Design review of a minibinder against an SCP2 domain-containing protein

The target was an SCP2 domain-containing protein from Actinomycetes, and the sequence used may be a single domain of it. The binding site combined hydrophobic helical surfaces with the polar side chains and exposed backbone around a connecting loop. All structures and binding effects described here came from computation, and none was measured.

Target sequence: MAMKFLSDEWCAAAMKAINDNPAVYRGFRDPKTFDHKMYFGLLDKPEVISYFTFEGGKVTEWTEEKIHGDGPFDFGLRATVDAFRQAAEGRVEGGKLLMGGLLKVTDGQISLAIQNAGAFNNFLLSFGQVDTDWDV

The starting design, a helical minibinder of 74 residues: STPPERAFGALLLEGVEALEAARLADARRIYETYARRMRDHVRENGLDKEDSEMKIDFFKRIFEQIKRKKEAAQ

Predicted starting complex, target first:
Amino acid sequence: MAMKFLSDEWCAAAMKAINDNPAVYRGFRDPKTFDHKMYFGLLDKPEVISYFTFEGGKVTEWTEEKIHGDGPFDFGLRATVDAFRQAAEGRVEGGKLLMGGLLKVTDGQISLAIQNAGAFNNFLLSFGQVDTDWDV
Amino acid sequence: STPPERAFGALLLEGVEALEAARLADARRIYETYARRMRDHVRENGLDKEDSEMKIDFFKRIFEQIKRKKEAAQ
């Protein structure tokens, strides 16, 4: 049964998919020191959001719960479901969606994505490994 | 990625880092260099300019966003 995008169930599966994808880890400039508090959420439904933690280039926690309080966040990204789906399905590269304005950095620094473009692109592409219900 | 793609990526990163550090004069200079070199590269190699203009516009939008934040904070 497909998992609702950004739900706790989905986040657990996505975390495994991302951590199991060597292209994500290798795509960091320095994965061993990539330690950050982040979120991904929807632009058109701001209440649909999940929070995650990178430690040493791996996702160690990802959940709907506000595990980082009100921030600060090193990186927060929002987009429509369709934009996330395009990246997940490999139809448009995540970096290209970011440059086109369909993915928006809503907290933190866009340089984090630019500096780590390989990891960013493959992180989003890894969503395609999850049996996702995009009707959220 | 190709050597030109890496060089443009590095210049973009340098410019965005300067913007985030509030070094606006440096960032403007880097943006102008980036845009000029990107357009020269496209012209010199007979490339389609759509992708390069998207990248130049992206850098410009970041510049304008950060500049507005700093003006609002003053």
């Amino acid at each position: 049964m497909a998992m609702k995008f950004l739900s706790d169930e989905w986040c657990a599966a996505a975390m495994k998919a991302i951590n199991d994808n060597p292209a994500v880890y290798r795509g960091f400039r320095d994965p061993k020191t990539f330690d950050h508090k982040m979120y991904f959420g929807l632009l058109d439904k701001p209440e649909v959001i999940s929070y995650f933690t990178f430690e040493g280039g791996k996702v160690t926690e990802w959940t709907e719960e506000k595990i980082h309080g009100d921030g600060p966040f090193d990186f927060g990204l929002r987009a429509t479901v369709d934009a996330f789906r395009q990246a997940a399905e490999g139809r448009v590269e995540g970096g290209k969606l970011l440059m086109g304005g369909l993915l928006k950095v809503t907290d933190g620094q866009i340089s984090l994505a630019i500096q780590n473009a390989g990891a960013f692109n493959n992180f989003l592409l890894s969503f395609g490994q999850v049996d996702t219900d995009w009707d959220v | 990625s190709t050597p030109p793609e890496r060089a443009f990526g590095a210049l973009l990163l340098e410019g965005v880092e300067a913007l985030e550090a509030a070094r606006l004069a440096d960032a403007r200079r880097i943006y102008e260099t980036y845009a000029r070199r990107m357009r020269d590269h496209v012209r010199e190699n007979g490339l389609d300019k759509e992708d390069s203009e998207m990248k130049i516009d992206f850098f410009k939008r970041i510049f304008e966003q950060i500049k507005r934040k700093k003006e609002a904070a003053q």

On the binder's first helix, Leu12, Leu13 and Val16 packed against the target's Ile114, while Glu20 hydrogen-bonded to target Ser111. On its third helix, Met54, Lys55 and Phe58 lay against target Met99, Arg61 hydrogen-bonded to that methionine's backbone, and Ile62 met target Ile110. Each mutant was made from and compared with the baseline, the best design up to that point.

The first mutant, Glu20Asp with Met54Phe, was far inferior by the score and had no reliable pose. Aspartate may have been too short for Glu20's hydrogen bonds to target Ser111, or the rigid ring may have fitted poorly where Met54 lay against target Lys96 and Met99. The two effects could not be separated.

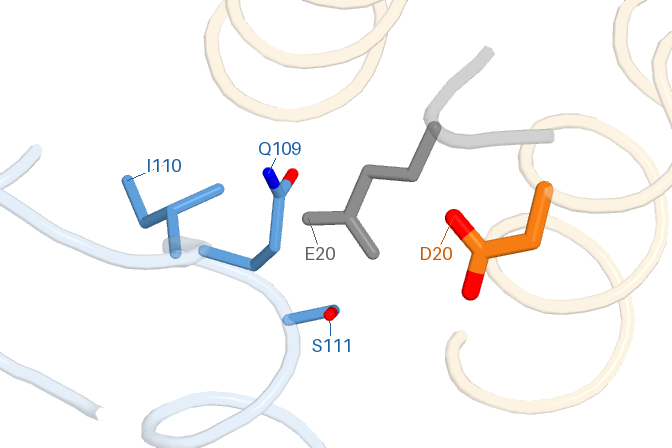
Glu20Asp beside target Gln109, Ile110 and Ser111, with the old side chain gray, the new one orange and target residues blue. These views use one predicted model apiece and draw its polar contacts as dashes; the description keeps to bonds found in a majority of the models.

Lys67Arg left the score essentially unchanged and was not kept. Both side chains were positive, and neither made a lasting contact from this third-helix position. Elsewhere, binder Met54 gained target Gly100 and Phe58 lost target Ile110.

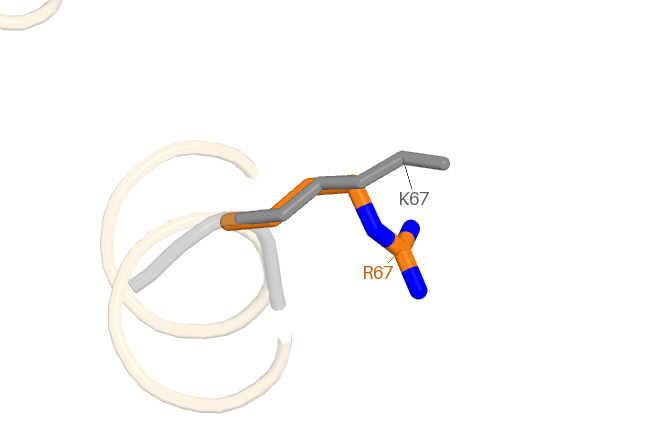
Lys67Arg, with no target residue near enough to draw.

Ala35Glu with Ile66Val was superior by the score and became the baseline. Neither position, on the second and third helices respectively, held a contact with the target. Binder Val16 gained packing on target Ile110, and Met54 on Gly100, so any benefit was probably indirect.

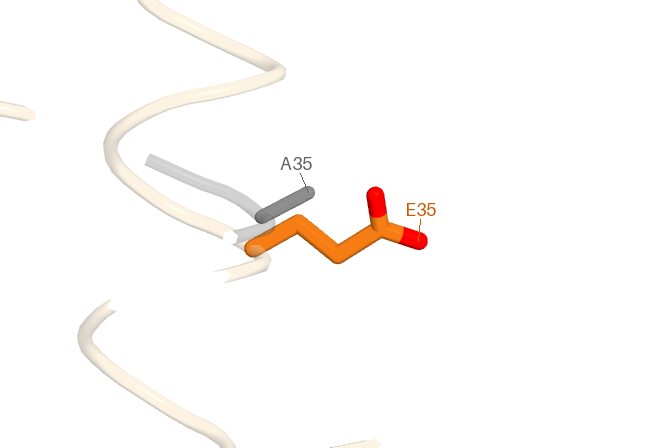
Ala35Glu, with no target residue in range.

The mutant carrying Glu20Met and Phe58Arg was expected to be a much weaker binder, and its placement was uncertain. Methionine could not replace the carboxylate's hydrogen bonds to target Ser111 and the Ile110 backbone. Arginine brought a charge where a ring had covered target Leu98 and Met99. Either edit could have been responsible.

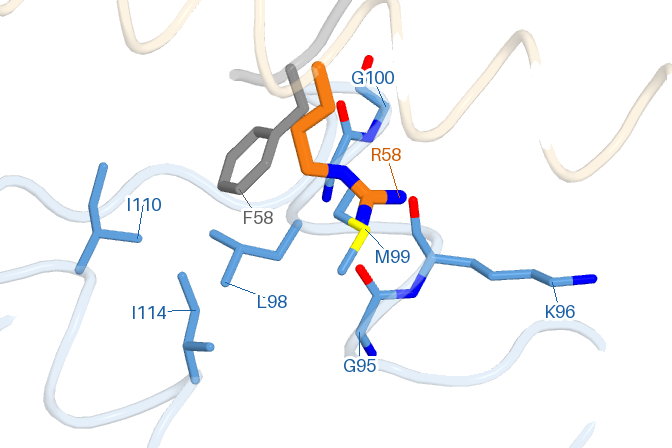
Phe58Arg laid onto the earlier pose, among target Leu98, Met99, Ile110, Ile114 and neighbors.

Leu13Val with Met54Asn was also far inferior by the score, with no dependable binding arrangement. Leu13 had spanned target Ser111, Ile114 and Gln115, and Met54 had covered Lys96, Met99 and Gly100. Both replacements were shorter, and asparagine was polar, so packing plausibly suffered on both helices.

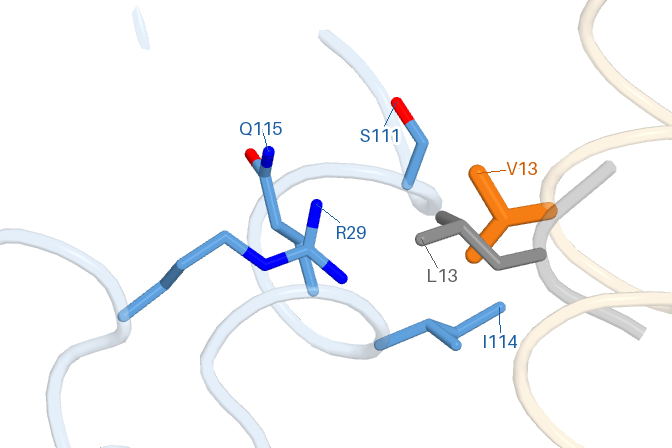
Leu13Val laid onto the earlier pose, near target Arg29, Ser111, Ile114 and Gln115.

Met54Arg alone gave a mutant expected to bind more weakly. Arginine still packed on target Met99 and Gly100 but placed a positive charge near target Lys96, and binder Asp51 lost its salt bridge to that lysine. Repulsion was a likely cause.

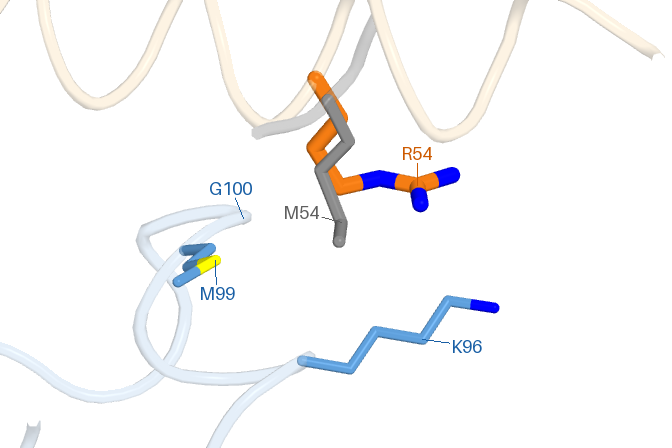
Met54Arg beside target Lys96, Met99 and Gly100.

With Glu17Pro, the mutant was far inferior by the score. Glu17 had only grazed target Ser111. Proline packed against it, but binder Leu13 and Glu20 lost their packing there, and the Asp51 salt bridge disappeared. Binder Gln65 gained a hydrogen bond to the target's Val105 backbone. Proline lacks the amide hydrogen that helices rely on, so it probably distorted the first helix.

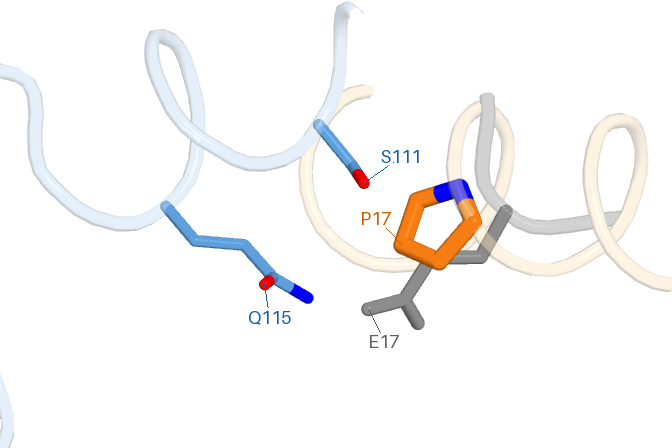
Glu17Pro beside target Ser111 and Gln115.

Phe8Met with Gly9Tyr was expected to be a stronger binder, and both edits were carried forward. Position 8 made no lasting contact before or after. Gly9 had made none either, but tyrosine packed on target Ile114 and Ala117 and hydrogen-bonded to the Ile114 backbone. A ring tipped with a hydroxyl seemed well suited to this spot, although neither edit was tested alone. The gain came despite the loss of binder Asp51's salt bridge to target Lys96.

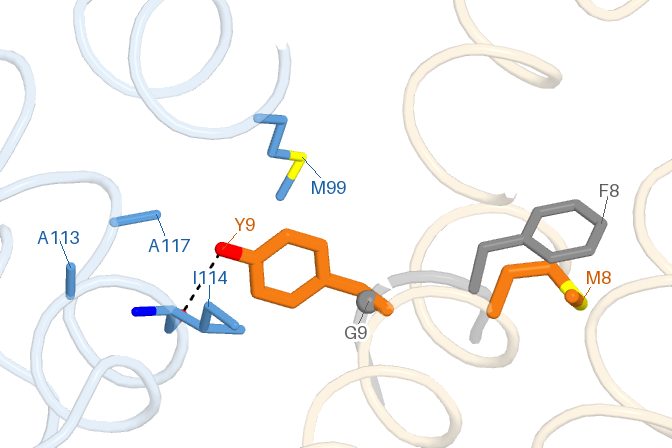
Gly9Tyr and Phe8Met with target Met99, Ala113, Ile114 and Ala117.

Combining Glu17Lys and Arg61Met produced a mutant far inferior by the score, with no trustworthy pose. The first edit reversed a charge at the edge of the interface, by target Ser111. The second removed the group that hydrogen-bonded to the target's Met99 backbone. That loss was the more direct explanation, but the charge reversal could not be excluded.

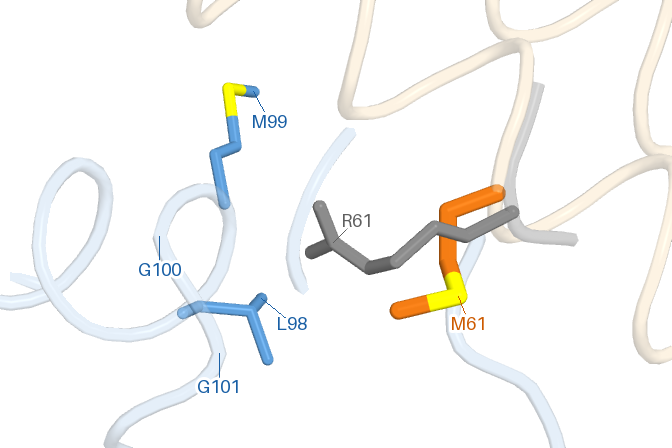
Arg61Met laid onto the earlier pose, near target Leu98, Met99, Gly100 and Gly101.

Lys69Gln scored about level with the baseline and was not adopted. Neither residue engaged the target from late in the third helix, so the charge there appeared to matter little.

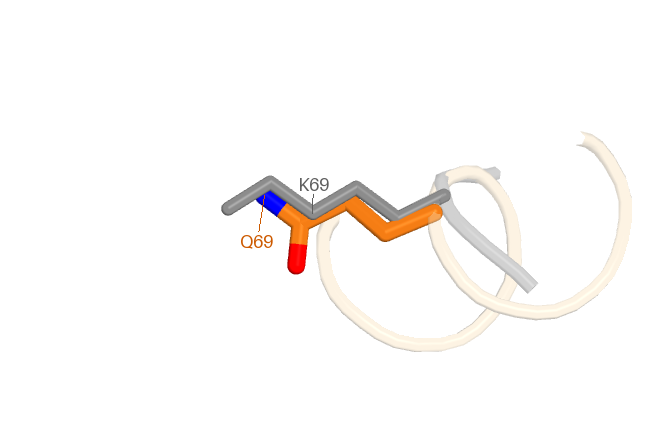
Lys69Gln, with no target residue close by.

The Leu12Phe and Leu13Val mutant was expected to be a weaker binder. Phenylalanine kept Leu12's contact, now with target Met99, and added Ile114, while valine kept Ile114 and Gln115 but lost Ser111. Binder Tyr9 and Phe58 both lost packing on target Ile114, and Met54 lost Gly100, though Glu20 gained Ile110. The larger ring may have crowded its neighbors, or valine may have been too short.

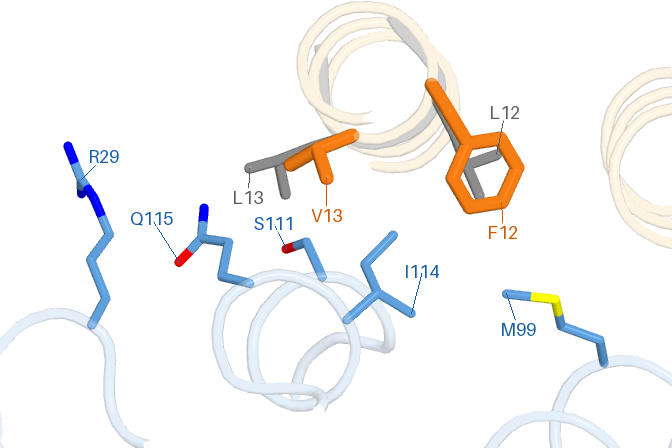
Leu12Phe and Leu13Val with target Arg29, Met99, Ser111, Ile114 and Gln115.

Leu12Tyr with Glu20Gly proved far inferior by the score and could not be placed with confidence. Tyrosine put a bulky, partly polar group where leucine had met target Met99. Glycine removed the side chain that bonded to target Ile110 and Ser111, and may also have loosened the helix.

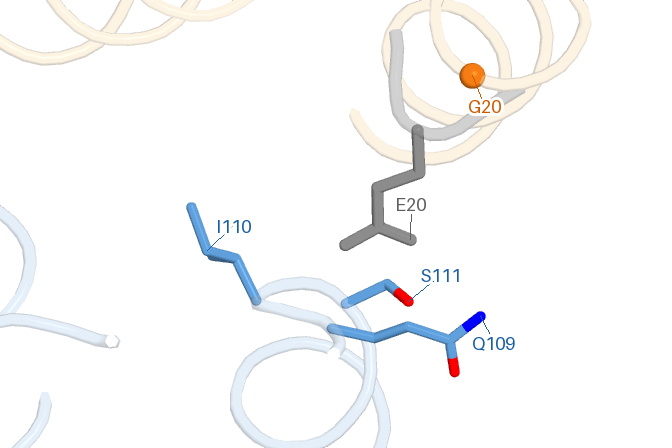
Glu20Gly laid onto the earlier pose, by target Gln109, Ile110 and Ser111.

Lys49Ile was expected to be a much weaker binder. Neither side chain had a persistent target contact from this position early in the third helix, and the contacts did not explain the drop.

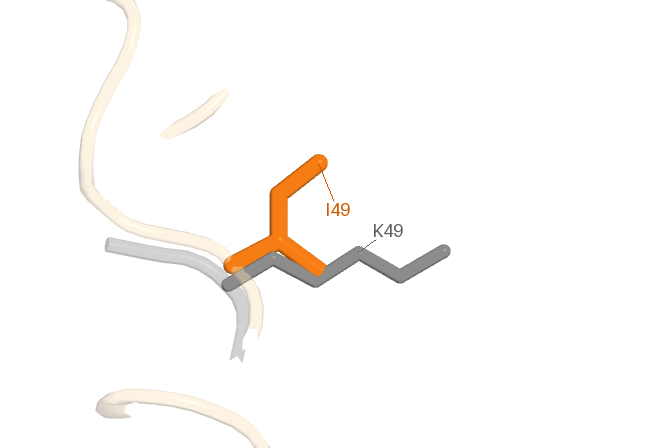
Lys49Ile, with no target residue within drawing range.

On its own, Glu20Leu was far inferior by the score. Leucine only brushed target Ser111, giving up the packing on Gln109 and the hydrogen bonds to Ile110 and Ser111. Binder Leu13 and Val16 lost packing in the same area. New salt bridges, from binder Glu17 to target Arg29 and binder Asp51 to target Lys96, did not compensate. This isolated edit suggested that the glutamate anchored the first helix, consistent with the paired mutants that had replaced it.

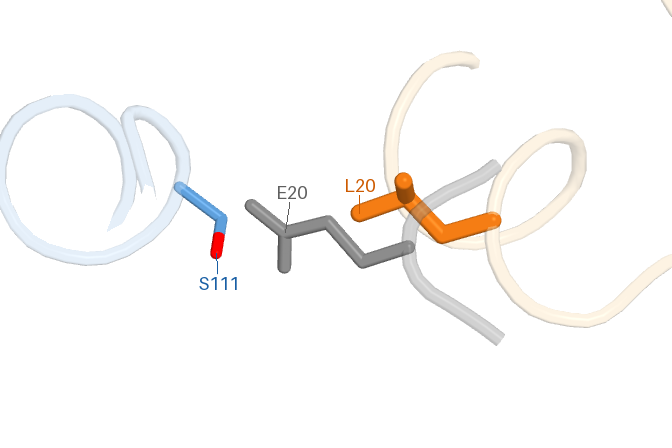
Glu20Leu near target Ser111, with the old binder laid onto the new pose.

Ala27Leu was superior by the score and became the baseline. This second-helix position made no lasting target contact with either residue. Binder Gln65 gained a hydrogen bond to the target's Val105 backbone, while packing was lost between binder Val16 and target Ile110, Glu20 and Ser111, and Met54 and Lys96. The same bond had appeared with Glu17Pro, so the contacts did not clearly explain the gain.

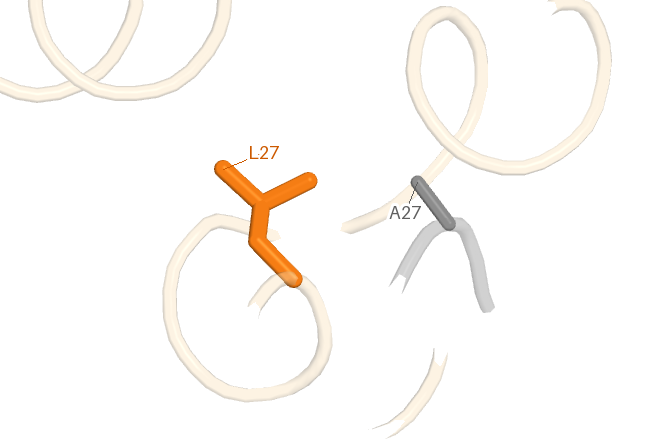
Ala27Leu, with the old binder laid onto the new pose and no target residue near enough to draw.

Glu35Val with Val66Ile made no appreciable difference to the score and was not kept. Both positions remained out of steady contact with the target. Because this mutant replaced both residues introduced together earlier, neither seemed essential in this background.

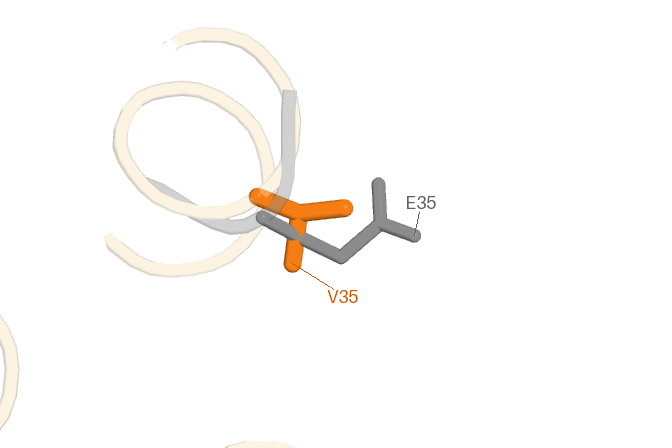
Glu35Val, with no target residue close enough to show.

The best design overall carried Phe8Met, Gly9Tyr, Ala27Leu, Ala35Glu and Ile66Val. It had a confidently modelled interface and was expected to be a much stronger binder than the starting design.

Final sequence: STPPERAMYALLLEGVEALEAARLADLRRIYETYERRMRDHVRENGLDKEDSEMKIDFFKRIFEQVKRKKEAAQ

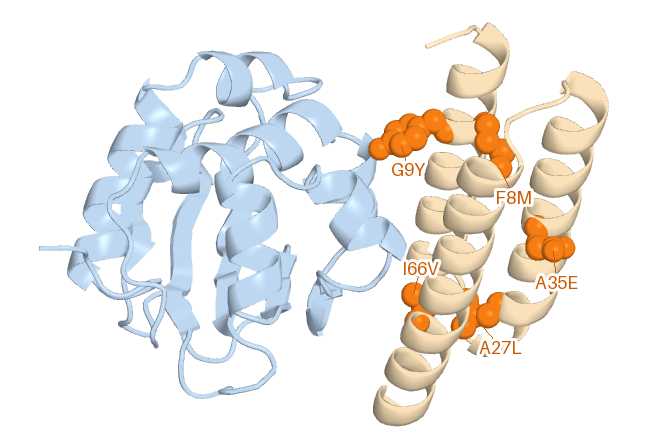
The final complex, with the target pale blue, the binder pale orange and side chains that differ from the start as orange spheres.

The predictions favored hydrophobic packing on two binder helices, held by hydrogen bonds to the target's backbone. On the first helix, they favored Tyr9 reaching target Ile114, Leu13 and Val16 covering Ile114 and Ser111, and above all Glu20 bonding to Ile110 and Ser111. On the third, they favored uncharged, hydrophobic Met54 and Phe58 over target Met99, Ile62 against Ile110, and the hydrogen-bonding Arg61 and Gln65 toward the Met99 and Val105 backbones. Ile62 and Gln65 were never edited, nor was Arg68, whose like charge near target Lys104 remained an open question.

Single edits argued against a hydrophobic residue at binder position 20, a positive charge at 54, proline at 17 and, for unknown reasons, isoleucine at 49. Paired edits gave less certain warnings against aromatic rings at 12, a shorter side chain at 13, a charge at 58 and the loss of arginine at 61.